Side-chain swaps in a minibinder against an immunity protein

The target is an Immunity protein 52 domain-containing protein from Nocardiaceae.

Target sequence: MIDLHAPTVIGYWHDRSQSVDRPRSAEDLAATTRAFLDTLAAIDPALVPELLLLGEHQSGHPADLSIEGLRRIYHRRKQDDPPSGSYVSGYSVHLVHPDHRQRQSVSFSVGATAGTNVVHVTLPRPEHAVGDASELLTARVGDAVLKAILDHWNATEAHWDLEKYSRPQRDLVLGKASSTSWTERREARKRWAKELQIGWETLIPPQVPLDRTLLPAVADIETVTAGTLVRLGDAPLDVDFEDILDLRRALGYPT

Starting binder sequence: DNYKLHVPFVQYKNTIYLAYVYINKEGDDDDTDDIKIKLIKKSGDPSTPEKEKKIKDALKKYF

The predicted pose of the binder on its target:
Amino acid sequence: MIDLHAPTVIGYWHDRSQSVDRPRSAEDLAATTRAFLDTLAAIDPALVPELLLLGEHQSGHPADLSIEGLRRIYHRRKQDDPPSGSYVSGYSVHLVHPDHRQRQSVSFSVGATAGTNVVHVTLPRPEHAVGDASELLTARVGDAVLKAILDHWNATEAHWDLEKYSRPQRDLVLGKASSTSWTERREARKRWAKELQIGWETLIPPQVPLDRTLLPAVADIETVTAGTLVRLGDAPLDVDFEDILDLRRALGYPT
Amino acid sequence: DNYKLHVPFVQYKNTIYLAYVYINKEGDDDDTDDIKIKLIKKSGDPSTPEKEKKIKDALKKYF
């Protein structure tokens, strides 16, 4: 299995900010989605080329991405609720680059009342970014996209990441378990699952302790409504792993 | 609340997926489903249940 090196900006949340009695409607989600796409276009139009709606099969197809069109799309993409009827599972909508060889996408798994909601923006792979697409890999665009996710979706966890940053961290926690028993791997996986996902930019929620005296010198810290943003330098593609280890220590994670 | 989410890109042969990997933060010892994976095909050949099972099994080795 080949891991792709496309950078990702992810925000996710559980719908504790909204009452279970008032789940988000397809109309509300469509309006939020349209406003979010408009914000992405304002950051850089290359973030939202003529995106195609991903179908059940391999190809994306053109779709009406107006509020009205998105409302119909959300209605068609409702996920099945559990048989118990205890919560709303939400909706799943995936928009992809018109060139199917490109990895760029904007994905929405949203409107769930109990369970994880996520907005995921995939950026071009560094080795395949051409022309204006290379601007999408800058700190300015990365920070703006992450903030757009926070602003439009009220995400409680968020990060800008590459597999080259996340894989060594995962190996620090899981690598030993992969050589031993299934029970040990389960326990290691639980420990890793409790960690924030650390990348070039990481949202530290306000309830998560952070020892700022242990942060690396390159760290740029910004307080926002959702918590503390920590950026590890000005070059998202060129983060020194020792700076990631310093942030791990500042969070009390294994190194 | 009980799951951490990872969303890796996965390439299997000629097919590209976005994988939603949910990892249980606080499973009981008798909970055998500590990792759930949802695959979203972005491009490539059609997916089959057998192909998706292979991909999910391989992802469970990474996570």

Nothing here was measured in an experiment; all structures and binding effects are computational predictions.

The first candidate is K61E, in the binder's helix, where the backbone of K61 hydrogen bonds to target R185. All told, the K61E variant is predicted to bind about as well as the start. Glutamate keeps the same bond, and a contact made through the backbone probably cares little about side-chain charge. The start remains the working design.

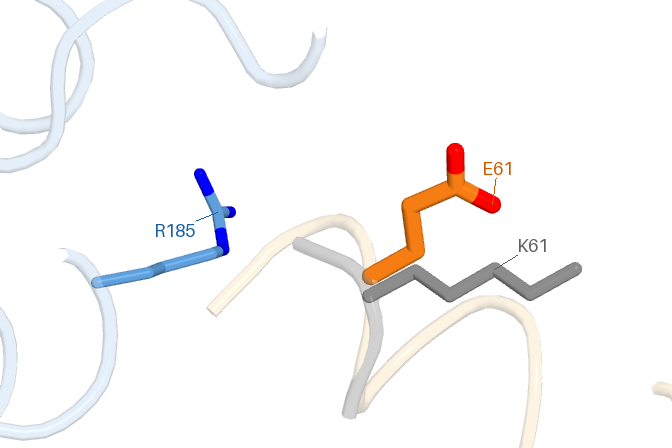
K61E beside target R185, with the old side chain in gray, the new one in orange and the target in blue. Here and below, any dashes link polar atoms that lie close in one sampled model; only those that persist from model to model count as bonds in the text.

K41L changes a lysine on the binder's fourth strand that rests against target Q58. With leucine in place, the binder is expected to bind much as before, so the swap is set aside. L41 still meets Q58, which suggests that this contact does not need a positive charge.

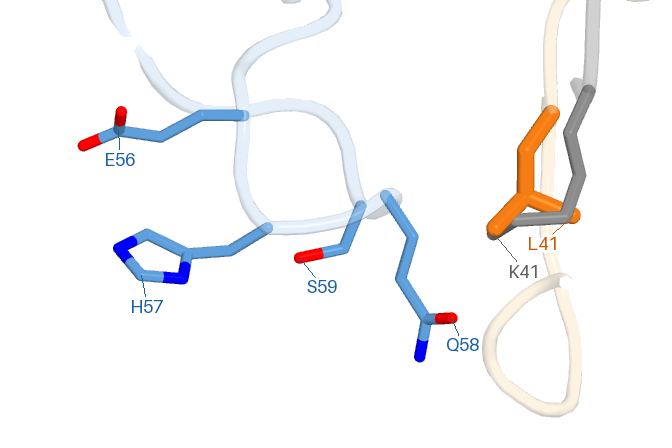
K41L with target E56, H57, Q58 and S59.

H6F sits on the binder's first strand, where histidine lies against target W192 and hydrogen bonds to target Q197. This variant is predicted to bind more tightly than the working design. Phenylalanine gives up the side-chain hydrogen bond but contacts target W192, A193 and Q197. Binder K4 also gains a salt bridge to target E157, and binder L5 a backbone hydrogen bond to target Q197. A nonpolar ring likely fits better beside the tryptophan and helps seat the strand. H6F is carried forward.

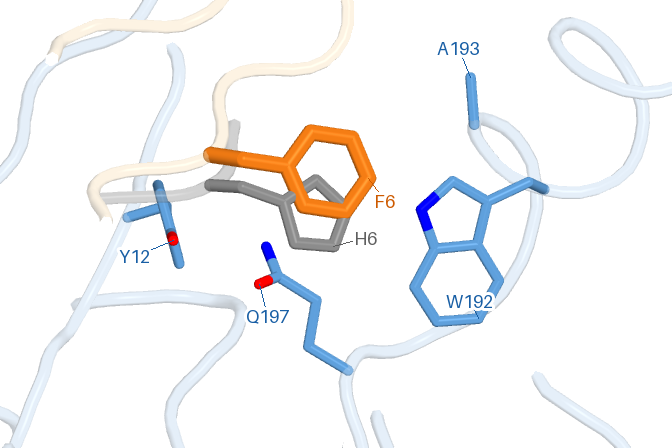
H6F among target Y12, W192, A193 and Q197.

K36I replaces a fourth-strand lysine that has no lasting contact with the target. Overall, the modelled binding is about the same, and K36 stays. Isoleucine finds no steady partner either, so its hydrophobic surface probably has nothing on the target to cover.

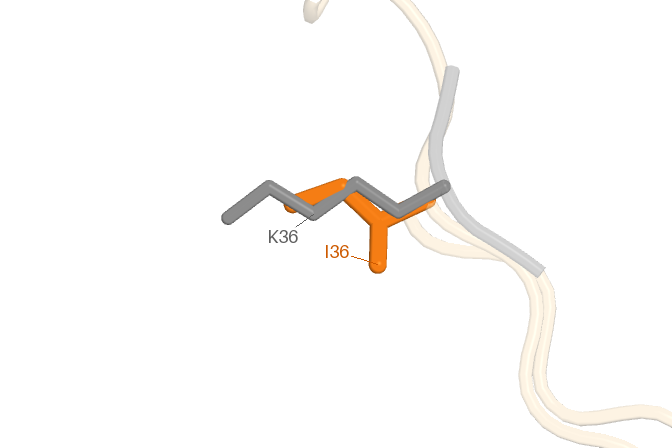
K36I, with no target residue close enough to be drawn.

D34R reverses the charge of a binder loop aspartate that leans on target R186 and forms a salt bridge with target R189. Once arginine is in, the binder is predicted to hold the target more loosely. The bridge gives way to two positive charges close together, and binder I23 and K60 also lose their contacts with target R189. Binder D29 picks up salt bridges to target R185 and R189, but these apparently cannot make up for the repulsion. The working design keeps D34.

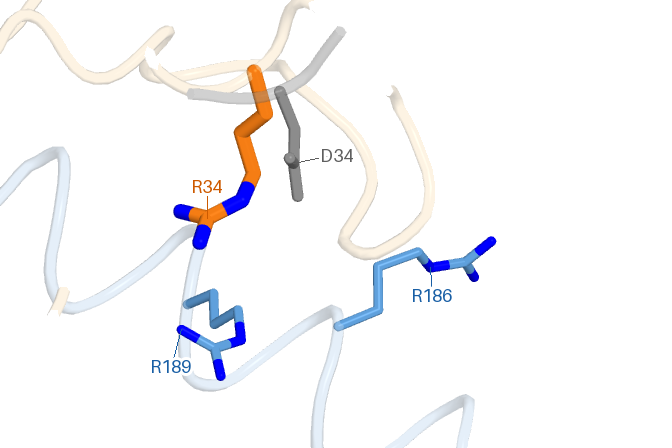
D34R beside target R186 and R189.

K41P puts proline in place of the fourth-strand lysine that touches target Q58. The computed binding of this candidate is tighter than that of the working design. Proline still touches Q58, while elsewhere binder Y20 gains a hydrogen bond to target H120 and binder D1 gains one to target H14. Since leucine made the same local contact without helping, the benefit may come from proline's ring restricting the backbone to a useful shape. K41P joins H6F in the working design.

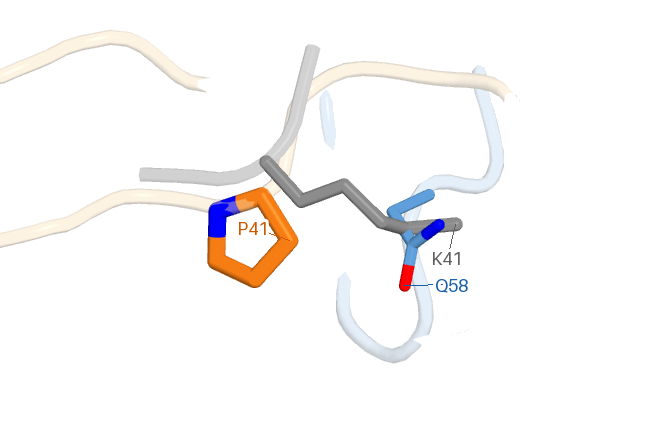
K41P next to target Q58.

S47D alters a binder loop serine whose backbone hydrogen bonds to target Q58. All told, the variant shows no clear change in predicted binding and is not kept. Aspartate only grazes Q58, so the original bond seems to contribute little.

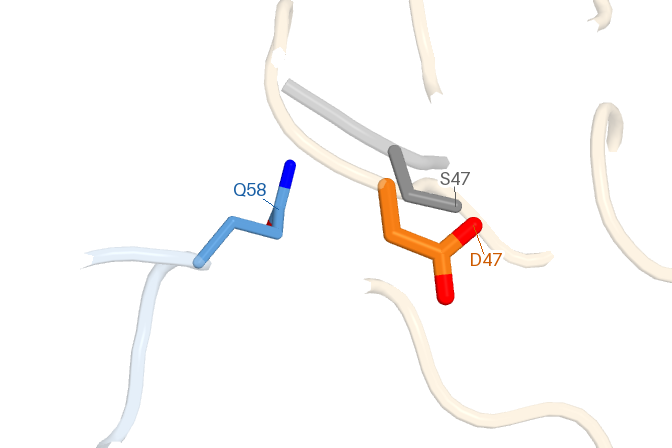
S47D near target Q58.

K4N is on the binder's first strand. The lysine forms a salt bridge with target E157, lies along target A193 and Q197, and hydrogen bonds to the backbone of target E195. With this swap made, the binder is expected to bind more loosely. Asparagine retains the A193, Q197 and E195 contacts and adds a hydrogen bond to target Y12, but the salt bridge is gone. Losing that charge pair is the likely cost, and K4 stays.

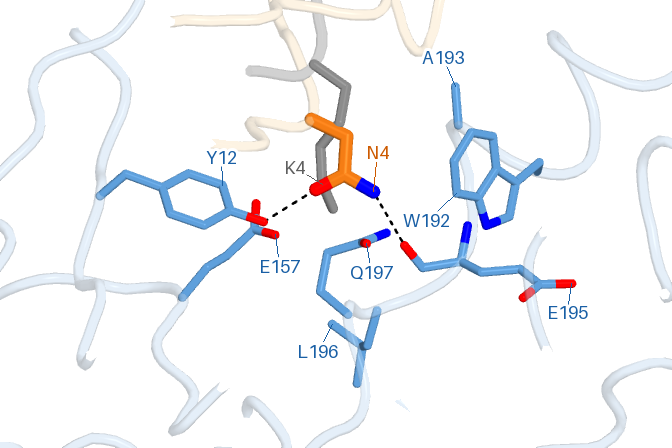
K4N with target residues including Y12, E157, A193, E195 and Q197.

S43K lengthens a fourth-strand serine that only brushes target Q58 and H100. The candidate is predicted to bind about as tightly as the working design, which keeps its serine. Lysine reaches target V96 and H100 and hydrogen bonds to the backbone of target D99 and Q102. Meanwhile, binder K42 loses its contact with target V96 and its bond to the backbone of target R103, so gains and losses may cancel.

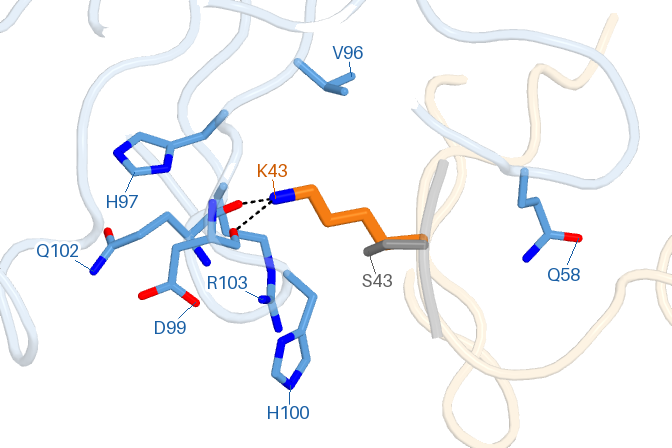
S43K with target residues including V96, D99, H100 and Q102.

V10G removes the side chain of a valine on the binder's second strand that sits against target I2. All told, the V10G variant is predicted to bind far more weakly, and it is dropped. The model finds no reliable bound arrangement, so there are no new contacts to read. Glycine plausibly costs both a hydrophobic contact and the stability that a branched residue gives a strand.

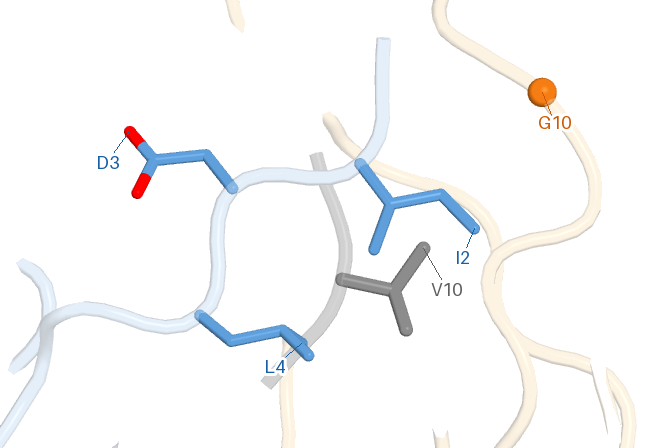
V10G laid onto the working design's pose, with target I2, D3 and L4.

F9S replaces a binder loop phenylalanine that contacts target R103 and T122. Once serine takes over, the modelled binder holds the target more tightly. S9 touches target A6, binder V7 gains contact with target I10, and binder S43 settles against target H100 and hydrogen bonds to its backbone. The bulky ring may have kept other parts of the interface from closing up. The working design now carries H6F, K41P and F9S.

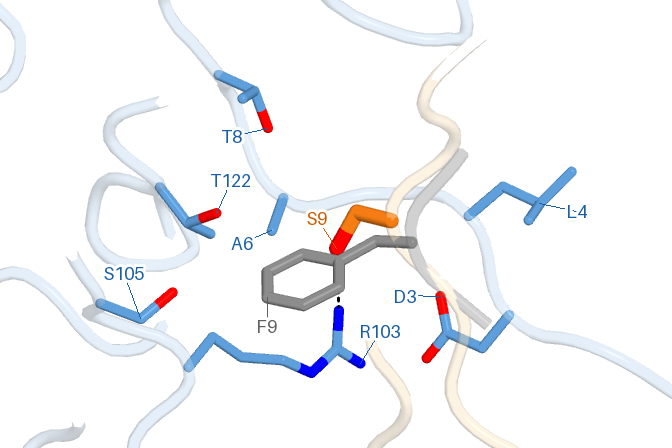
F9S with target residues including A6, R103 and T122.

K42L changes a fourth-strand lysine that lies across target V96, R103 and S105, hydrogen bonding to S105 and to the backbone of R103. This variant is predicted to bind less tightly than the working design and is left behind. Leucine makes only glancing contact with target L54, Q58, V96 and S105. The site seems to use both the length of lysine and its polar tip, and leucine offers neither.

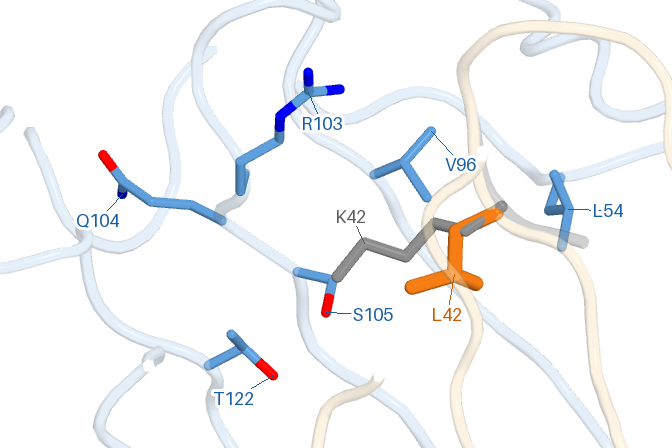
K42L with target residues including L54, V96, R103 and S105.

L18V shortens a leucine on the binder's third strand that rests on target H94. On balance, computed binding hardly changes, so L18 stays. Valine contacts target H120 instead, and trading one histidine surface for another appears to be a roughly even exchange.

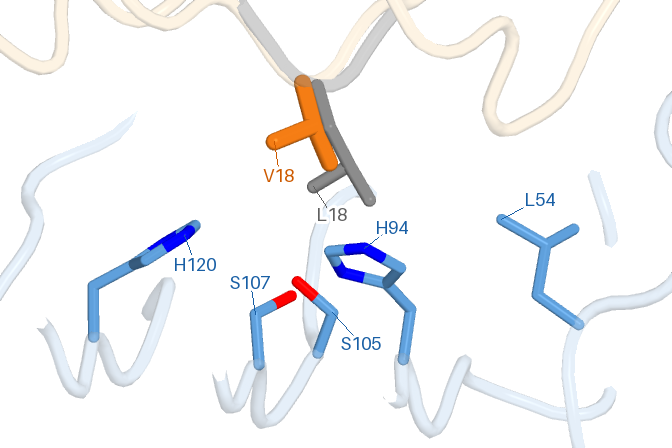
L18V with target L54, H94, S105, S107 and H120.

V10F enlarges the second-strand valine, which now contacts both target I2 and L4. With phenylalanine there, the binder is expected to bind more loosely. The ring touches the same residues, but binder K4 loses a hydrogen bond to the backbone of target A193, and binder F6 and V7 come off target A193 and I10, respectively. The added bulk may displace the neighbouring strand. Together with the glycine result, this suggests a site sized for something like valine, which is retained.

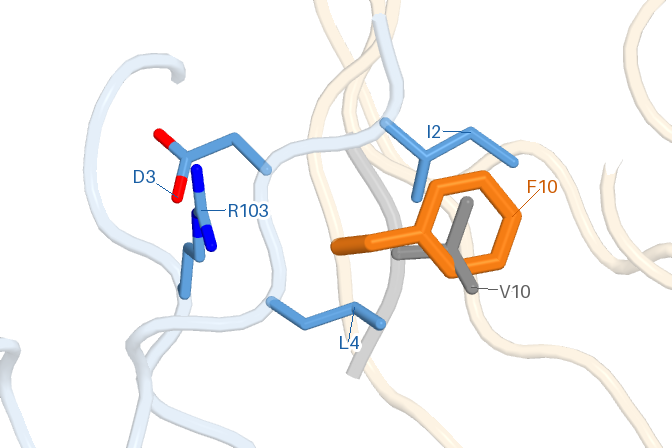
V10F beside target I2, D3, L4 and R103.

L5K swaps a first-strand leucine that nestles among target Y12, T116 and V118 and makes a backbone hydrogen bond to target Q197. The candidate is predicted to bind far less tightly than the working design. Lysine still touches target T116 and V118 and forms hydrogen bonds with target Y12, S109 and T116, but the Q197 bond disappears and binder K4, F6 and Y20 lose packing. Placing a charge in this partly nonpolar patch probably costs much more than the new bonds return. L5 is kept.

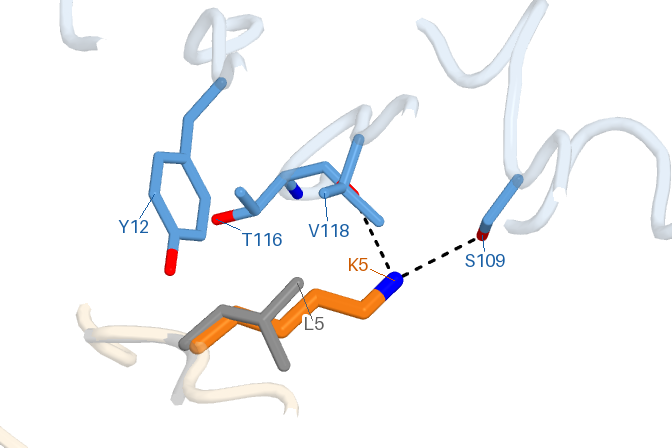
L5K among target Y12, S109, T116 and V118.

K38Y replaces a fourth-strand lysine in light contact with target Q79 and S92. All told, the K38Y variant binds more weakly in the model and is not taken up. Tyrosine merely skims target P82 and P83, while binder Y20 loses its contact with target V118 and its hydrogen bond to target H120. The faint contacts at position 38 do not explain the result by themselves.

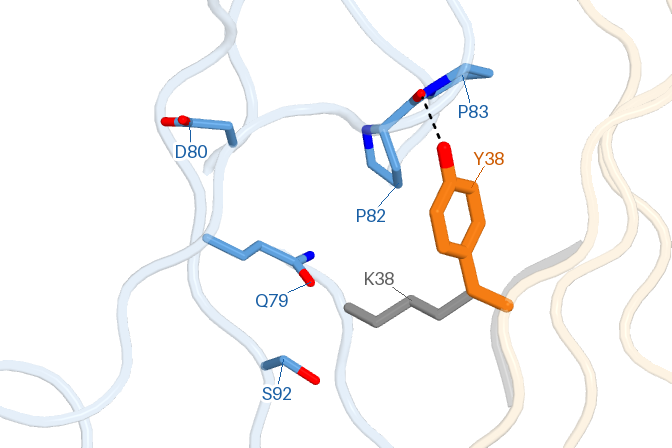
K38Y with target Q79, D80, P82, P83 and S92.

A58F changes an alanine in the binder's helix that just reaches target I2. After the swap, the binder is predicted to bind much as before, and A58 stays. The ring lies against target I2 and L4, but that added contact brings no clear gain, perhaps because this end of the target chain is flexible.

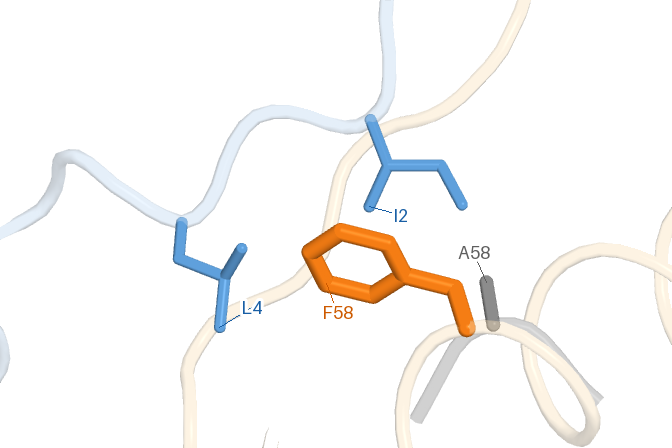
A58F next to target I2 and L4.

K38Q puts a neutral amide in place of the fourth-strand lysine that skirts target Q79 and S92. This variant is expected to bind less tightly than the working design, so K38 remains. Glutamine contacts target P83, while binder F6, V7 and Y20 lose packing against target A193, I10 and H120, respectively. Both replacements tried here remove a positive charge, so a longer-range attraction to nearby target D80 is a possible explanation, although no salt bridge is seen.

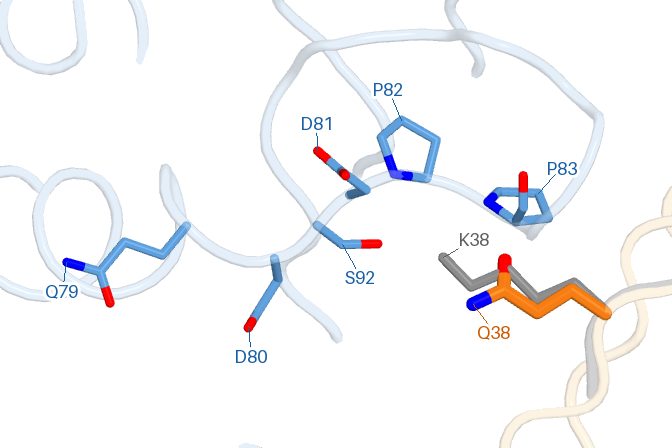
K38Q with target Q79, D80, D81, P82, P83 and S92.

The best design of the series combines H6F, F9S and K41P. It is predicted to bind far more strongly than the start, and its interface is modelled with confidence.

Final binder sequence: DNYKLFVPSVQYKNTIYLAYVYINKEGDDDDTDDIKIKLIPKSGDPSTPEKEKKIKDALKKYF

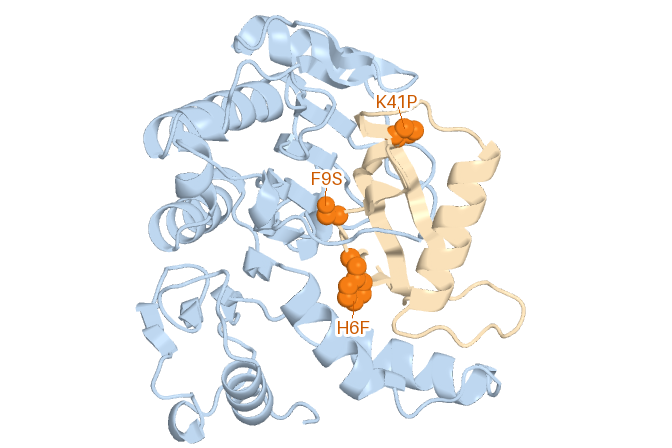
The final complex, with the target in pale blue, the binder in pale orange and the side chains changed by H6F, F9S and K41P as orange spheres.

For this target, the predictions favor a binder whose first strand sits closely against it. That means a positive side chain at position 4 facing target E157, leucine at 5 among target Y12, T116 and V118, and a nonpolar aromatic ring at 6 beside target W192. Just beyond, size seems to matter: small serine is preferred to phenylalanine at binder position 9, and valine at 10 suits target I2 and L4 better than either glycine or a large ring.

Elsewhere, the predictions favor an acidic residue at binder position 34, opposite target R186 and R189. On the fourth strand they prefer proline at 41 next to target Q58, a long lysine at 42 reaching target R103 and S105, and lysine at 38, for less certain reasons. The swaps tried at binder positions 18, 36, 43, 47, 58 and 61 make little predicted difference, even where they add contacts. The choices the predictions most strongly disfavor are glycine at 10 and lysine at 5; they also argue against a positive charge facing the target's arginines from position 34, and against giving up binder K4, K38 or K42.